Student: How does a small protein grip a surface made largely of leucines, methionines and other greasy side chains, with charged groups around its rim?

Tutor: It has to cover the nonpolar patch while giving the polar groups either a partner or access to water. Our target is a LysR-family regulatory helix-turn-helix protein from Actinomycetes, possibly just one domain of it. Every structure and outcome we discuss is a model's prediction, plausible but untested by experiment.

Student: The target sequence is: MNERELQAFVSVAQHGRMDLAARSLGYSQPAVSYQIKCLEQTLGTRLFARNSNGAVLTRAGRLMLPSAQAVLVLMAGIKTSTTVNVPVAA

The starting design, an 89-residue minibinder, is: SALLAAARRTLERLAEEGPGDPEAGLLRMFEFWAKLAVRILDEQEEEAEQTEDEGEAEREEEEAEELIRQLNPINIEVAADAVRRWLAQ

Backbone model:
């Protein structure tokens, strides 16, 4: 599992549409769909309802979304600390 | 329960192992917790298929979701503390 897969999940959940998430991330819609499928395979469950195009989270998707968002926020904080020579996390 | 205690210890170990690569540590913690959550949901759904009482099935559903939330080591405060510890090393 990697950051791109998690970004795809969170962005689609936030926008409620696969195409809007793709535009926000700067990827094609097939690339975003593929990243979500990879994440779902890794976890062994669907995160979005079949044929919803990202509009409907599954039970698992609803439960996981807050933690996925937190992980991405913290990873952004780590990157800020490591990309400047002053090790400060906010 | 013994399962809850074992899961918590594992998640705490993974959080502490992240000093070499804290981004990888966060991803590992989330992946472990998420896979555990899927297992809990699958087991609850299998039990619900065998349950004739809809009221009991709804209670089991809510209990499984609460258990998953209680096991989650990743929230803003806990994760922020972990990151601060990793960066201080």

How do they meet?

Tutor: The binder's second and third helices lie against the target. Binder Leu26, Leu27, Phe30, Trp33 and Ala34 cover a patch that includes target Met1, Leu43, Met64, Val71, Leu74 and Met75. At one end, binder Gln44, Glu45, Glu61 and Glu65 surround target Arg59. Each variant is made from, and compared with, the best design so far, which we call the parent.

Student: Take Glu65Asp, in helix 3. That glutamate forms a salt bridge with target Arg59 and lies against both it and Leu63.

Tutor: The variant is expected to be a stronger binder, and it becomes the parent. Aspartate keeps the salt bridge and the Leu63 contact. With one fewer methylene, it may lose less freedom when it pairs with the arginine.

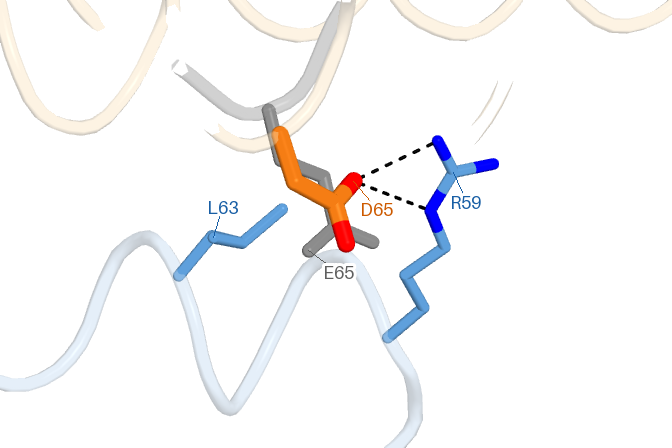
Glu65Asp beside target Arg59 and Leu63, with the old side chain gray, the new one orange and target residues blue. The close-ups each come from a single predicted structure, whose polar contacts are dashed; a bond that most other predictions lack is treated as absent in the text.

Student: What about Ala79Lys? This helix 3 alanine only grazes target Leu74.

Tutor: Predicted binding is weaker. The lysine finds no lasting contact with the target, and a long, charged chain is probably a poor neighbor for a leucine.

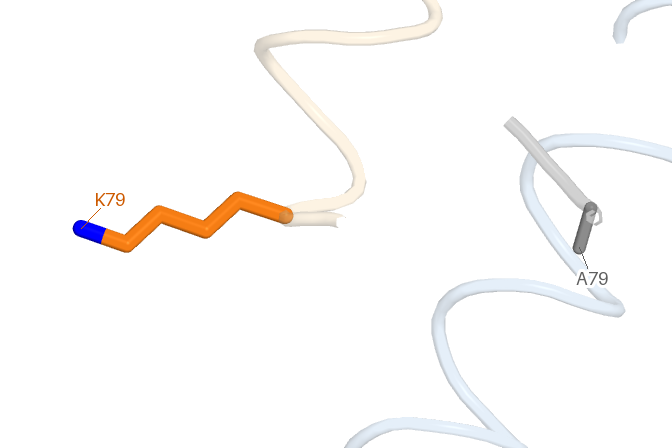
Ala79Lys, with the old binder overlaid on the new pose and no target residue near enough to draw.

Student: Binder Leu26, in helix 2, rests on target Leu74 and Met75. What does Leu26Phe do?

Tutor: It is predicted to destabilize the complex. The ring keeps Leu74 but trades Met75 for target Ile78. Binder Glu23 is also no longer close to the like charge of target Glu3, yet that brings no net gain. The patch may fit a branched side chain better than a flat ring.

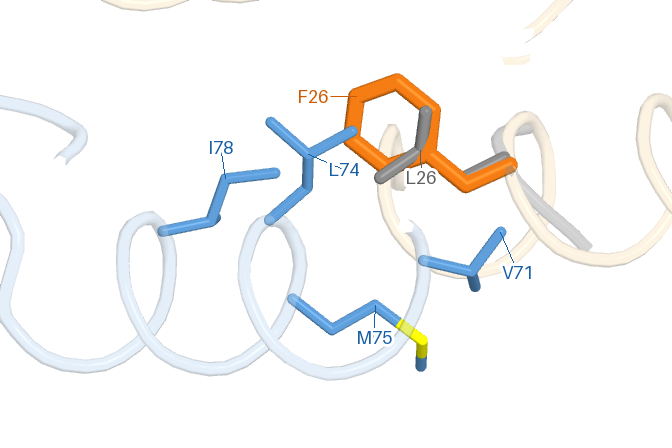
Leu26Phe with target Val71, Leu74, Met75 and Ile78.

Student: And Pro22Thr/Arg69Lys? The proline in helix 2 sits against target Ile78, while the arginine in helix 3 brushes Leu63.

Tutor: We expect a weaker binder. Thr22 retains the Ile78 contact and Lys69 settles against Leu63, so the contacts offer no explanation, and neither substitution can be singled out.

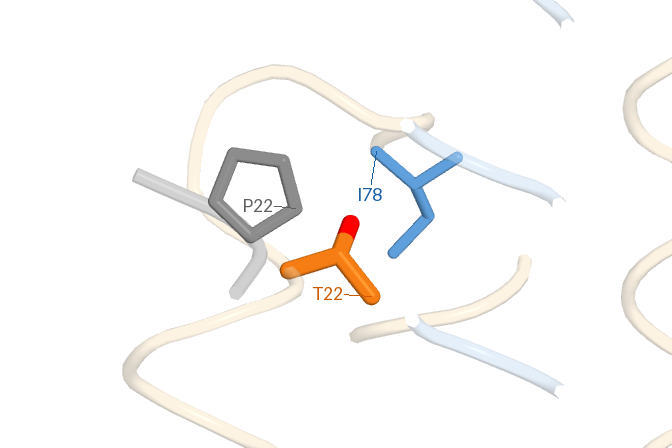
Pro22Thr beside target Ile78.

Student: Consider Asp65Arg/Arg69Lys. The aspartate pairs with target Arg59 and touches Leu63, which Arg69 just reaches.

Tutor: Predicted binding is far weaker. Neither new residue holds a steady target contact. A backbone hydrogen bond to target Arg59 appears at binder Leu41 but disappears at Glu61, and binder Leu26 leaves target Met75. Replacing an arginine's acidic partner with another positive charge is the likely cause, though two residues change together.

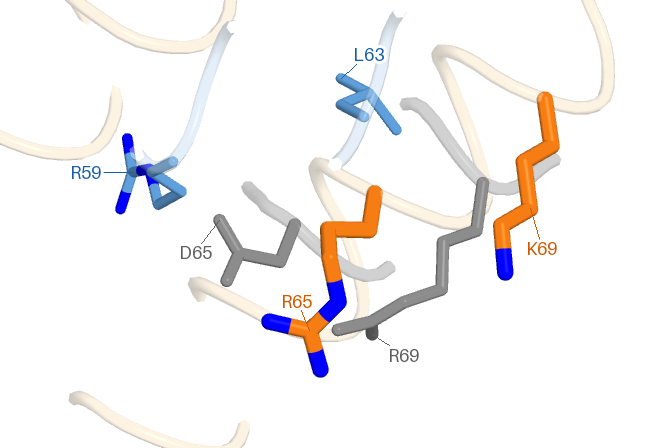
Asp65Arg/Arg69Lys with target Arg59 and Leu63.

Student: How does Glu31Gly fare? This helix 2 glutamate lies against target Met1 and Thr42.

Tutor: It is predicted to destabilize the complex. Glycine makes only glancing contact with target Met1 and Leu43, and binder Leu26 again loses target Met75. Removing the side chain gives up packing, and glycine may also loosen the helix.

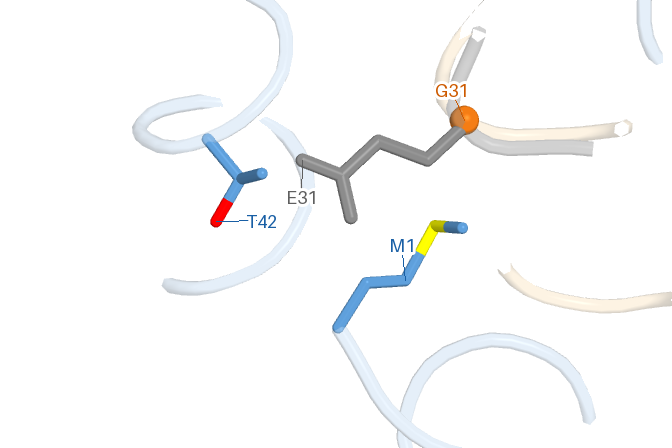
Glu31Gly with target Met1 and Thr42.

Student: Binder Ala64, in helix 3, is just within reach of target Arg59. What happens with Ala64Met?

Tutor: This is expected to be a weaker binder. Methionine touches Arg59 no more than alanine does, while binder Glu31 loses target Thr42. The extra bulk seems to buy nothing.

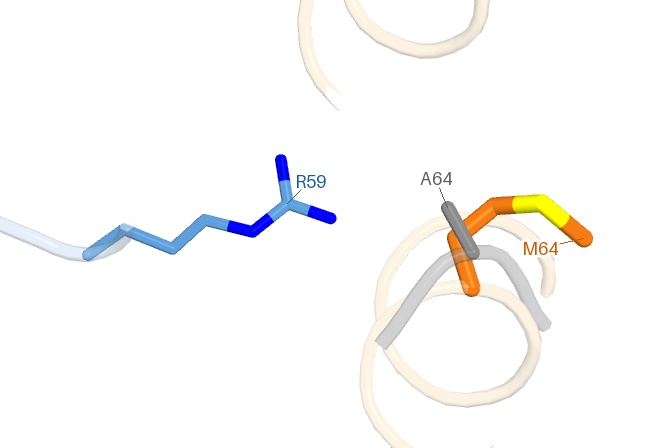
Ala64Met near target Arg59.

Student: What of Asp65Gln, replacing the acid that bridges to target Arg59 and contacts Leu63?

Tutor: It is predicted to destabilize the complex greatly. Glutamine lies against Arg59, as binder Glu45 now does, but position 65 loses its salt bridge and its Leu63 contact. The backbone hydrogen bond at binder Glu61 goes too, as does Leu26's contact with target Met75. Glutamine is nearly the shape of the original glutamate, so this single substitution suggests that the negative charge is what matters.

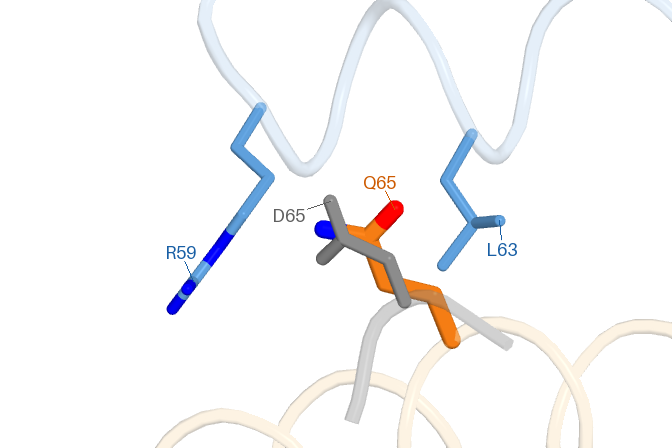
Asp65Gln with target Arg59 and Leu63.

Student: And Glu31Leu, at the position that touches target Met1 and Thr42?

Tutor: Predicted binding is weaker. Leucine keeps Met1 but loses Thr42. It suits helices well, so helix stability alone is unlikely to explain both results at this position. Glutamate's reach to Thr42, which glycine and leucine both give up, may be the common factor.

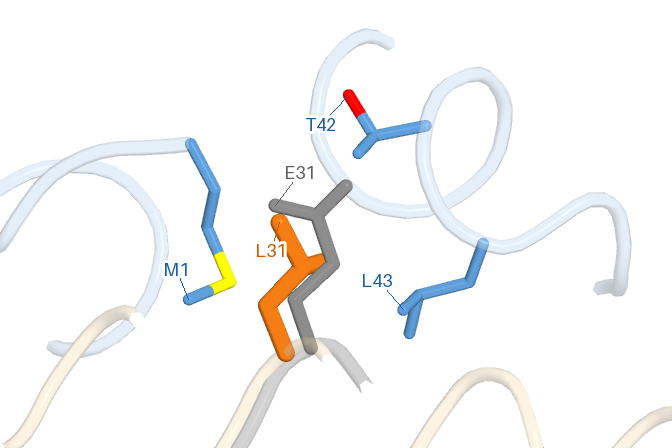
Glu31Leu with target Met1, Thr42 and Leu43.

Student: How about Ala79Asn, where the alanine lightly touches target Leu74?

Tutor: The variant is expected to be a weaker binder. Asparagine makes no steady contact, and binder Ile76 comes away from target Ala70. Together with the lysine result, this suggests that larger polar side chains sit poorly at this nonpolar edge.

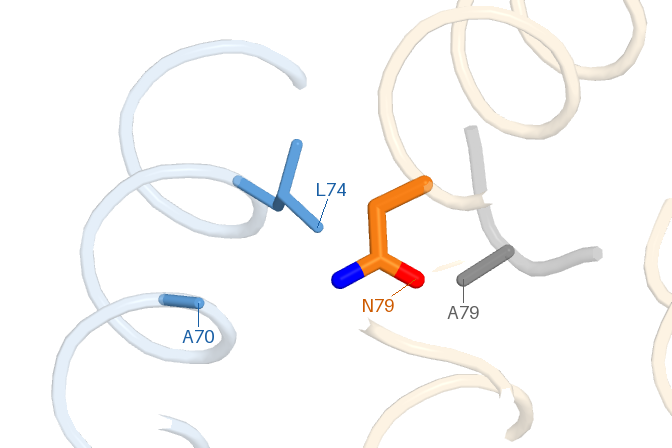
Ala79Asn with target Ala70 and Leu74, the old binder overlaid on the new pose.

Student: Take Lys35His/Asp65Trp. The helix 2 lysine rests on target Thr42, and the aspartate has its Arg59 salt bridge and Leu63 contact.

Tutor: Predicted binding is much weaker. His35 hydrogen-bonds to the backbone of target Thr42 and contacts Leu43, while binder Trp65 and Trp33 lie against target Leu63. But Arg59 loses the salt bridge from position 65, its packing with binder Leu41 and the backbone hydrogen bond with Glu61. Losing the acid probably dominates, as Asp65Gln suggests, and the histidine's own effect is unknown.

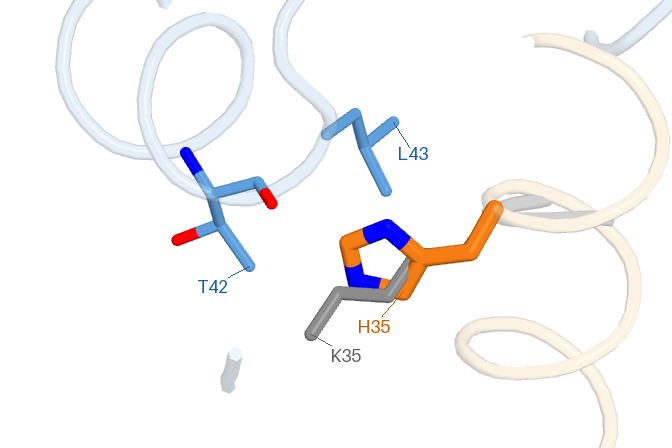
Lys35His with target Thr42 and Leu43.

Student: What does Ala64Asn do, given the alanine's faint contact with target Arg59?

Tutor: It is predicted to destabilize the complex. Even that faint contact fades. Neither methionine nor asparagine gains anything across the interface, so alanine may be preferred simply as a compact residue that favors a helix.

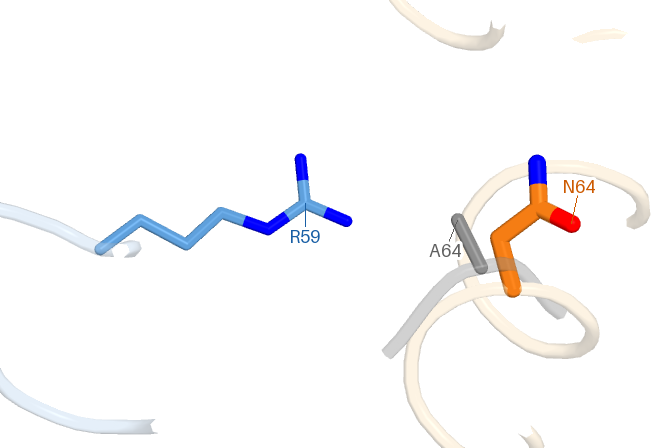
Ala64Asn near target Arg59.

Student: Consider Phe30Ser/Glu61Lys. The helix 2 phenylalanine nestles among target Met1, Leu6, Ser67, Ala68 and Val71. The helix 3 glutamate lies against Arg59 and shares a backbone hydrogen bond with it.

Tutor: We expect a weaker binder. Ser30 only skims Met1, Ser67 and Val71, whereas Lys61 keeps both Arg59 contacts. Binder Glu31 gains a hydrogen bond to the backbone of target Met1 but loses Thr42, and binder Leu26 loses target Met75. Emptying the ring's pocket is a plausible cost, but so is placing lysine beside arginine, and this variant cannot separate them.

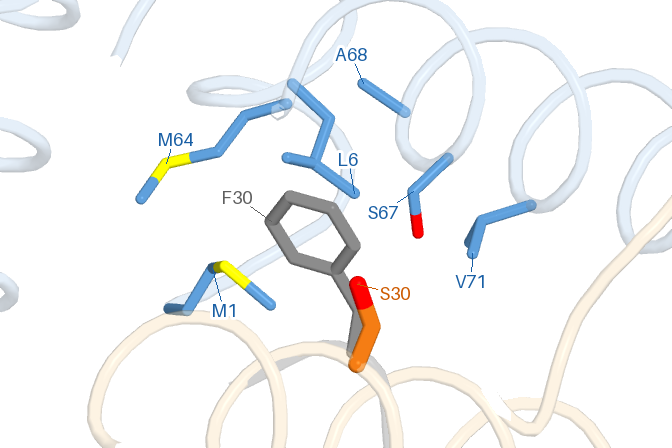
Phe30Ser with target Met1, Leu6, Met64, Ser67, Ala68 and Val71.

Student: Binder Ala34, in helix 2, sits against target Leu43 and Met64. What about Ala34Arg?

Tutor: Predicted binding is weaker. Arginine keeps only Leu43. Binder Glu31 and Lys35 lose target Thr42, and binder Val38 loses target Thr45, although binder Asn72 gains a hydrogen bond to the backbone of target Leu63. A long side chain in this tight spot probably pries the helix away.

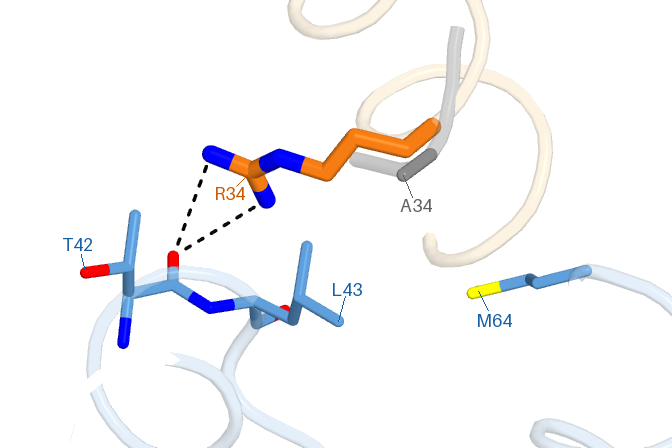
Ala34Arg with target Thr42, Leu43 and Met64.

Student: And Pro19Arg? That proline, in helix 1, has no steady contact with the target.

Tutor: It is predicted to stabilize the complex, so the new parent carries Asp65 and Arg19. Arginine has no steady target contact either. Binder Asn72 gains the hydrogen bond to the backbone of target Leu63, but that also appears with Ala34Arg, so the contacts do not really explain the gain. The effect may act through the binder's own fold.

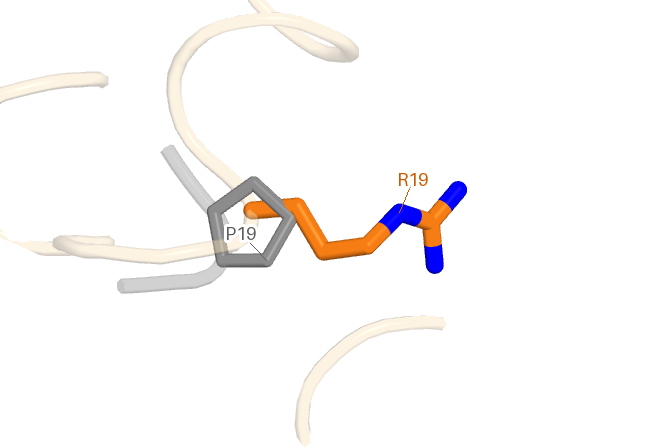
Pro19Arg, with no target residue near enough to draw.

Student: How does Glu23Asp fare? This helix 2 glutamate lies along target Met75, Ile78 and Lys79, close to the like charge of Glu3.

Tutor: It is expected to be a weaker binder. Aspartate stays near Glu3 but retains only Met75 of the other three. Binder Leu26 loses a contact with target Ile78, while binder Arg69 gains one with target Leu63. Shortening the acid seems to sacrifice packing without relieving repulsion, whereas at position 65 the shorter acid still reaches its partners.

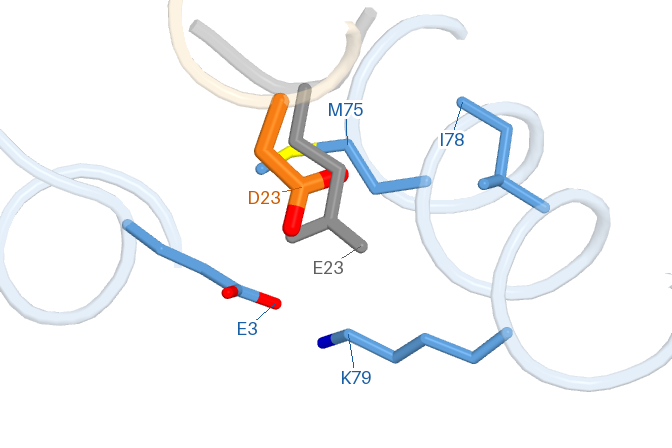
Glu23Asp with target Glu3, Met75, Ile78 and Lys79.

Student: Binder Glu45, in helix 2, forms a salt bridge with target Arg59. What happens with Glu45Lys?

Tutor: Predicted binding is about the same, and the parent stays. Lysine only brushes Arg59, and binder Asn72 loses its hydrogen bond to target Ser67. This salt bridge appears dispensable, perhaps because Asp65 remains to pair with the arginine.

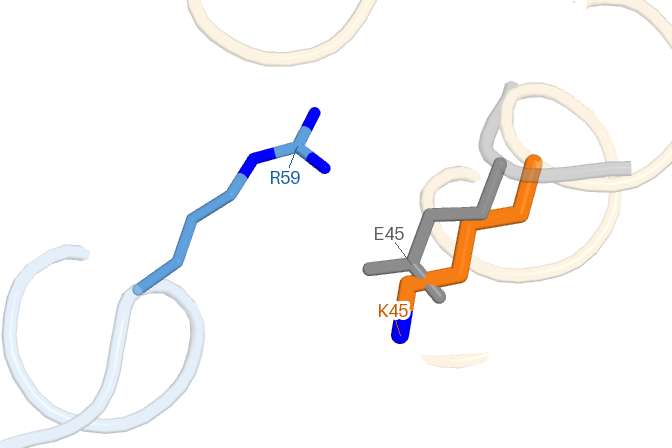
Glu45Lys near target Arg59.

Student: What of Leu27Ala? The leucine, in helix 2, covers target Met1, Asn2 and Met75.

Tutor: It is predicted to leave the stability of the complex essentially unchanged, so the parent keeps leucine. Alanine just grazes Met1 and Met75. Binder Glu23 loses target Met75 and Ile78, and binder Leu26 loses Ile78 too. The contacts do not explain why these losses cost so little.

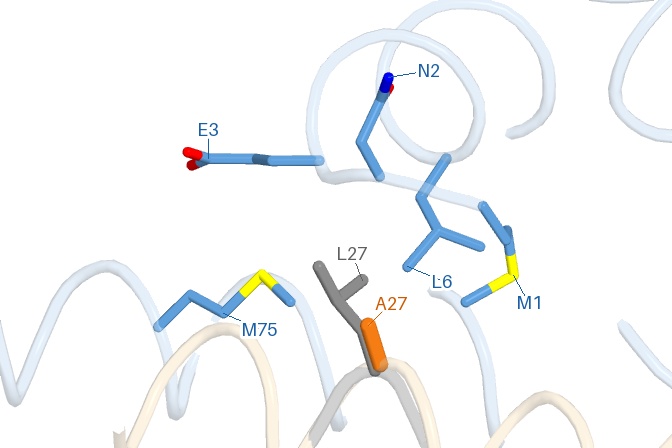
Leu27Ala with target Met1, Asn2, Glu3, Leu6 and Met75.

Student: And Val38Thr/Asn75Leu? The valine in helix 2 rests on target Thr45, and the asparagine in helix 3 lightly touches Ser67.

Tutor: This variant is expected to be a stronger binder, and both substitutions are kept. Thr38 holds on to Thr45 and adds a hydrogen bond to the backbone of target Leu43, while Leu75 skims target Ser67 and Val71. Binder Lys35 gains packing on Leu43, though Asn72 loses its bond to the Leu63 backbone and binder Ile76 leaves Ser67. Threonine offers a hydroxyl in a valine-like shape, and leucine favors a helix more than asparagine does. Either could contribute.

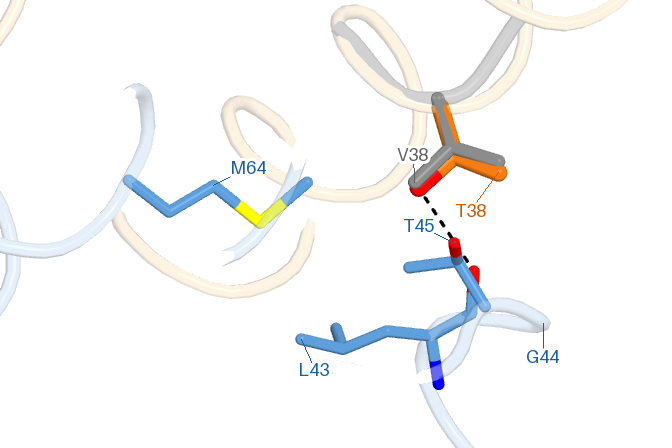
Val38Thr with target Leu43, Gly44, Thr45 and Met64.

Student: Which design comes out best overall?

Tutor: That one, carrying Pro19Arg/Val38Thr/Glu65Asp/Asn75Leu. Its predicted binding is far stronger than the starting design's, and its interface is modelled with confidence. Its sequence is: SALLAAARRTLERLAEEGRGDPEAGLLRMFEFWAKLATRILDEQEEEAEQTEDEGEAEREEEEADELIRQLNPILIEVAADAVRRWLAQ

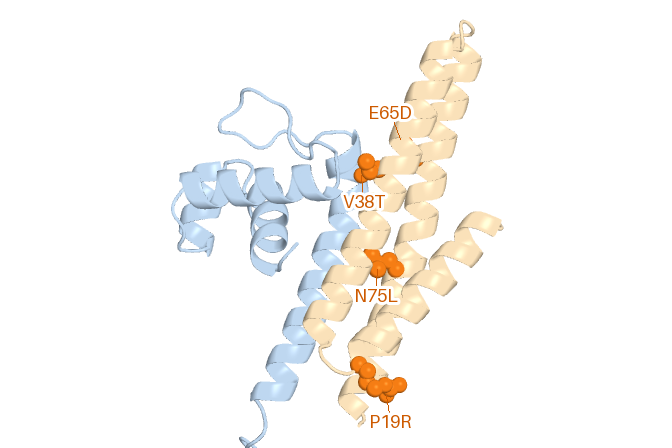
The final complex, with the target pale blue, the binder pale orange and side chains that differ from the start as orange spheres.

Student: So what does this target want from a binder?

Tutor: Above all, the predictions favor an acid at binder position 65 to pair with target Arg59, with aspartate ahead of glutamate. Every variant lacking it is predicted to bind far more weakly, whereas the acid at 45 seems optional.

Along helix 2, they favor leucine at 26 against target Leu74 and Met75, and full-length glutamates at 23 and 31, whose length appears to supply packing. Phe30 fills the pocket by target Leu6 and Val71, although its contribution is not isolated, and position 27 tolerates alanine. Thr38 and Leu75 are favored as a pair, and Arg19 is favored without a direct contact.

The predictions also favor keeping alanine at 34, 64 and 79. Avoid bulky or polar replacements there, an aromatic ring at 26, and above all a neutral or positive residue at 65.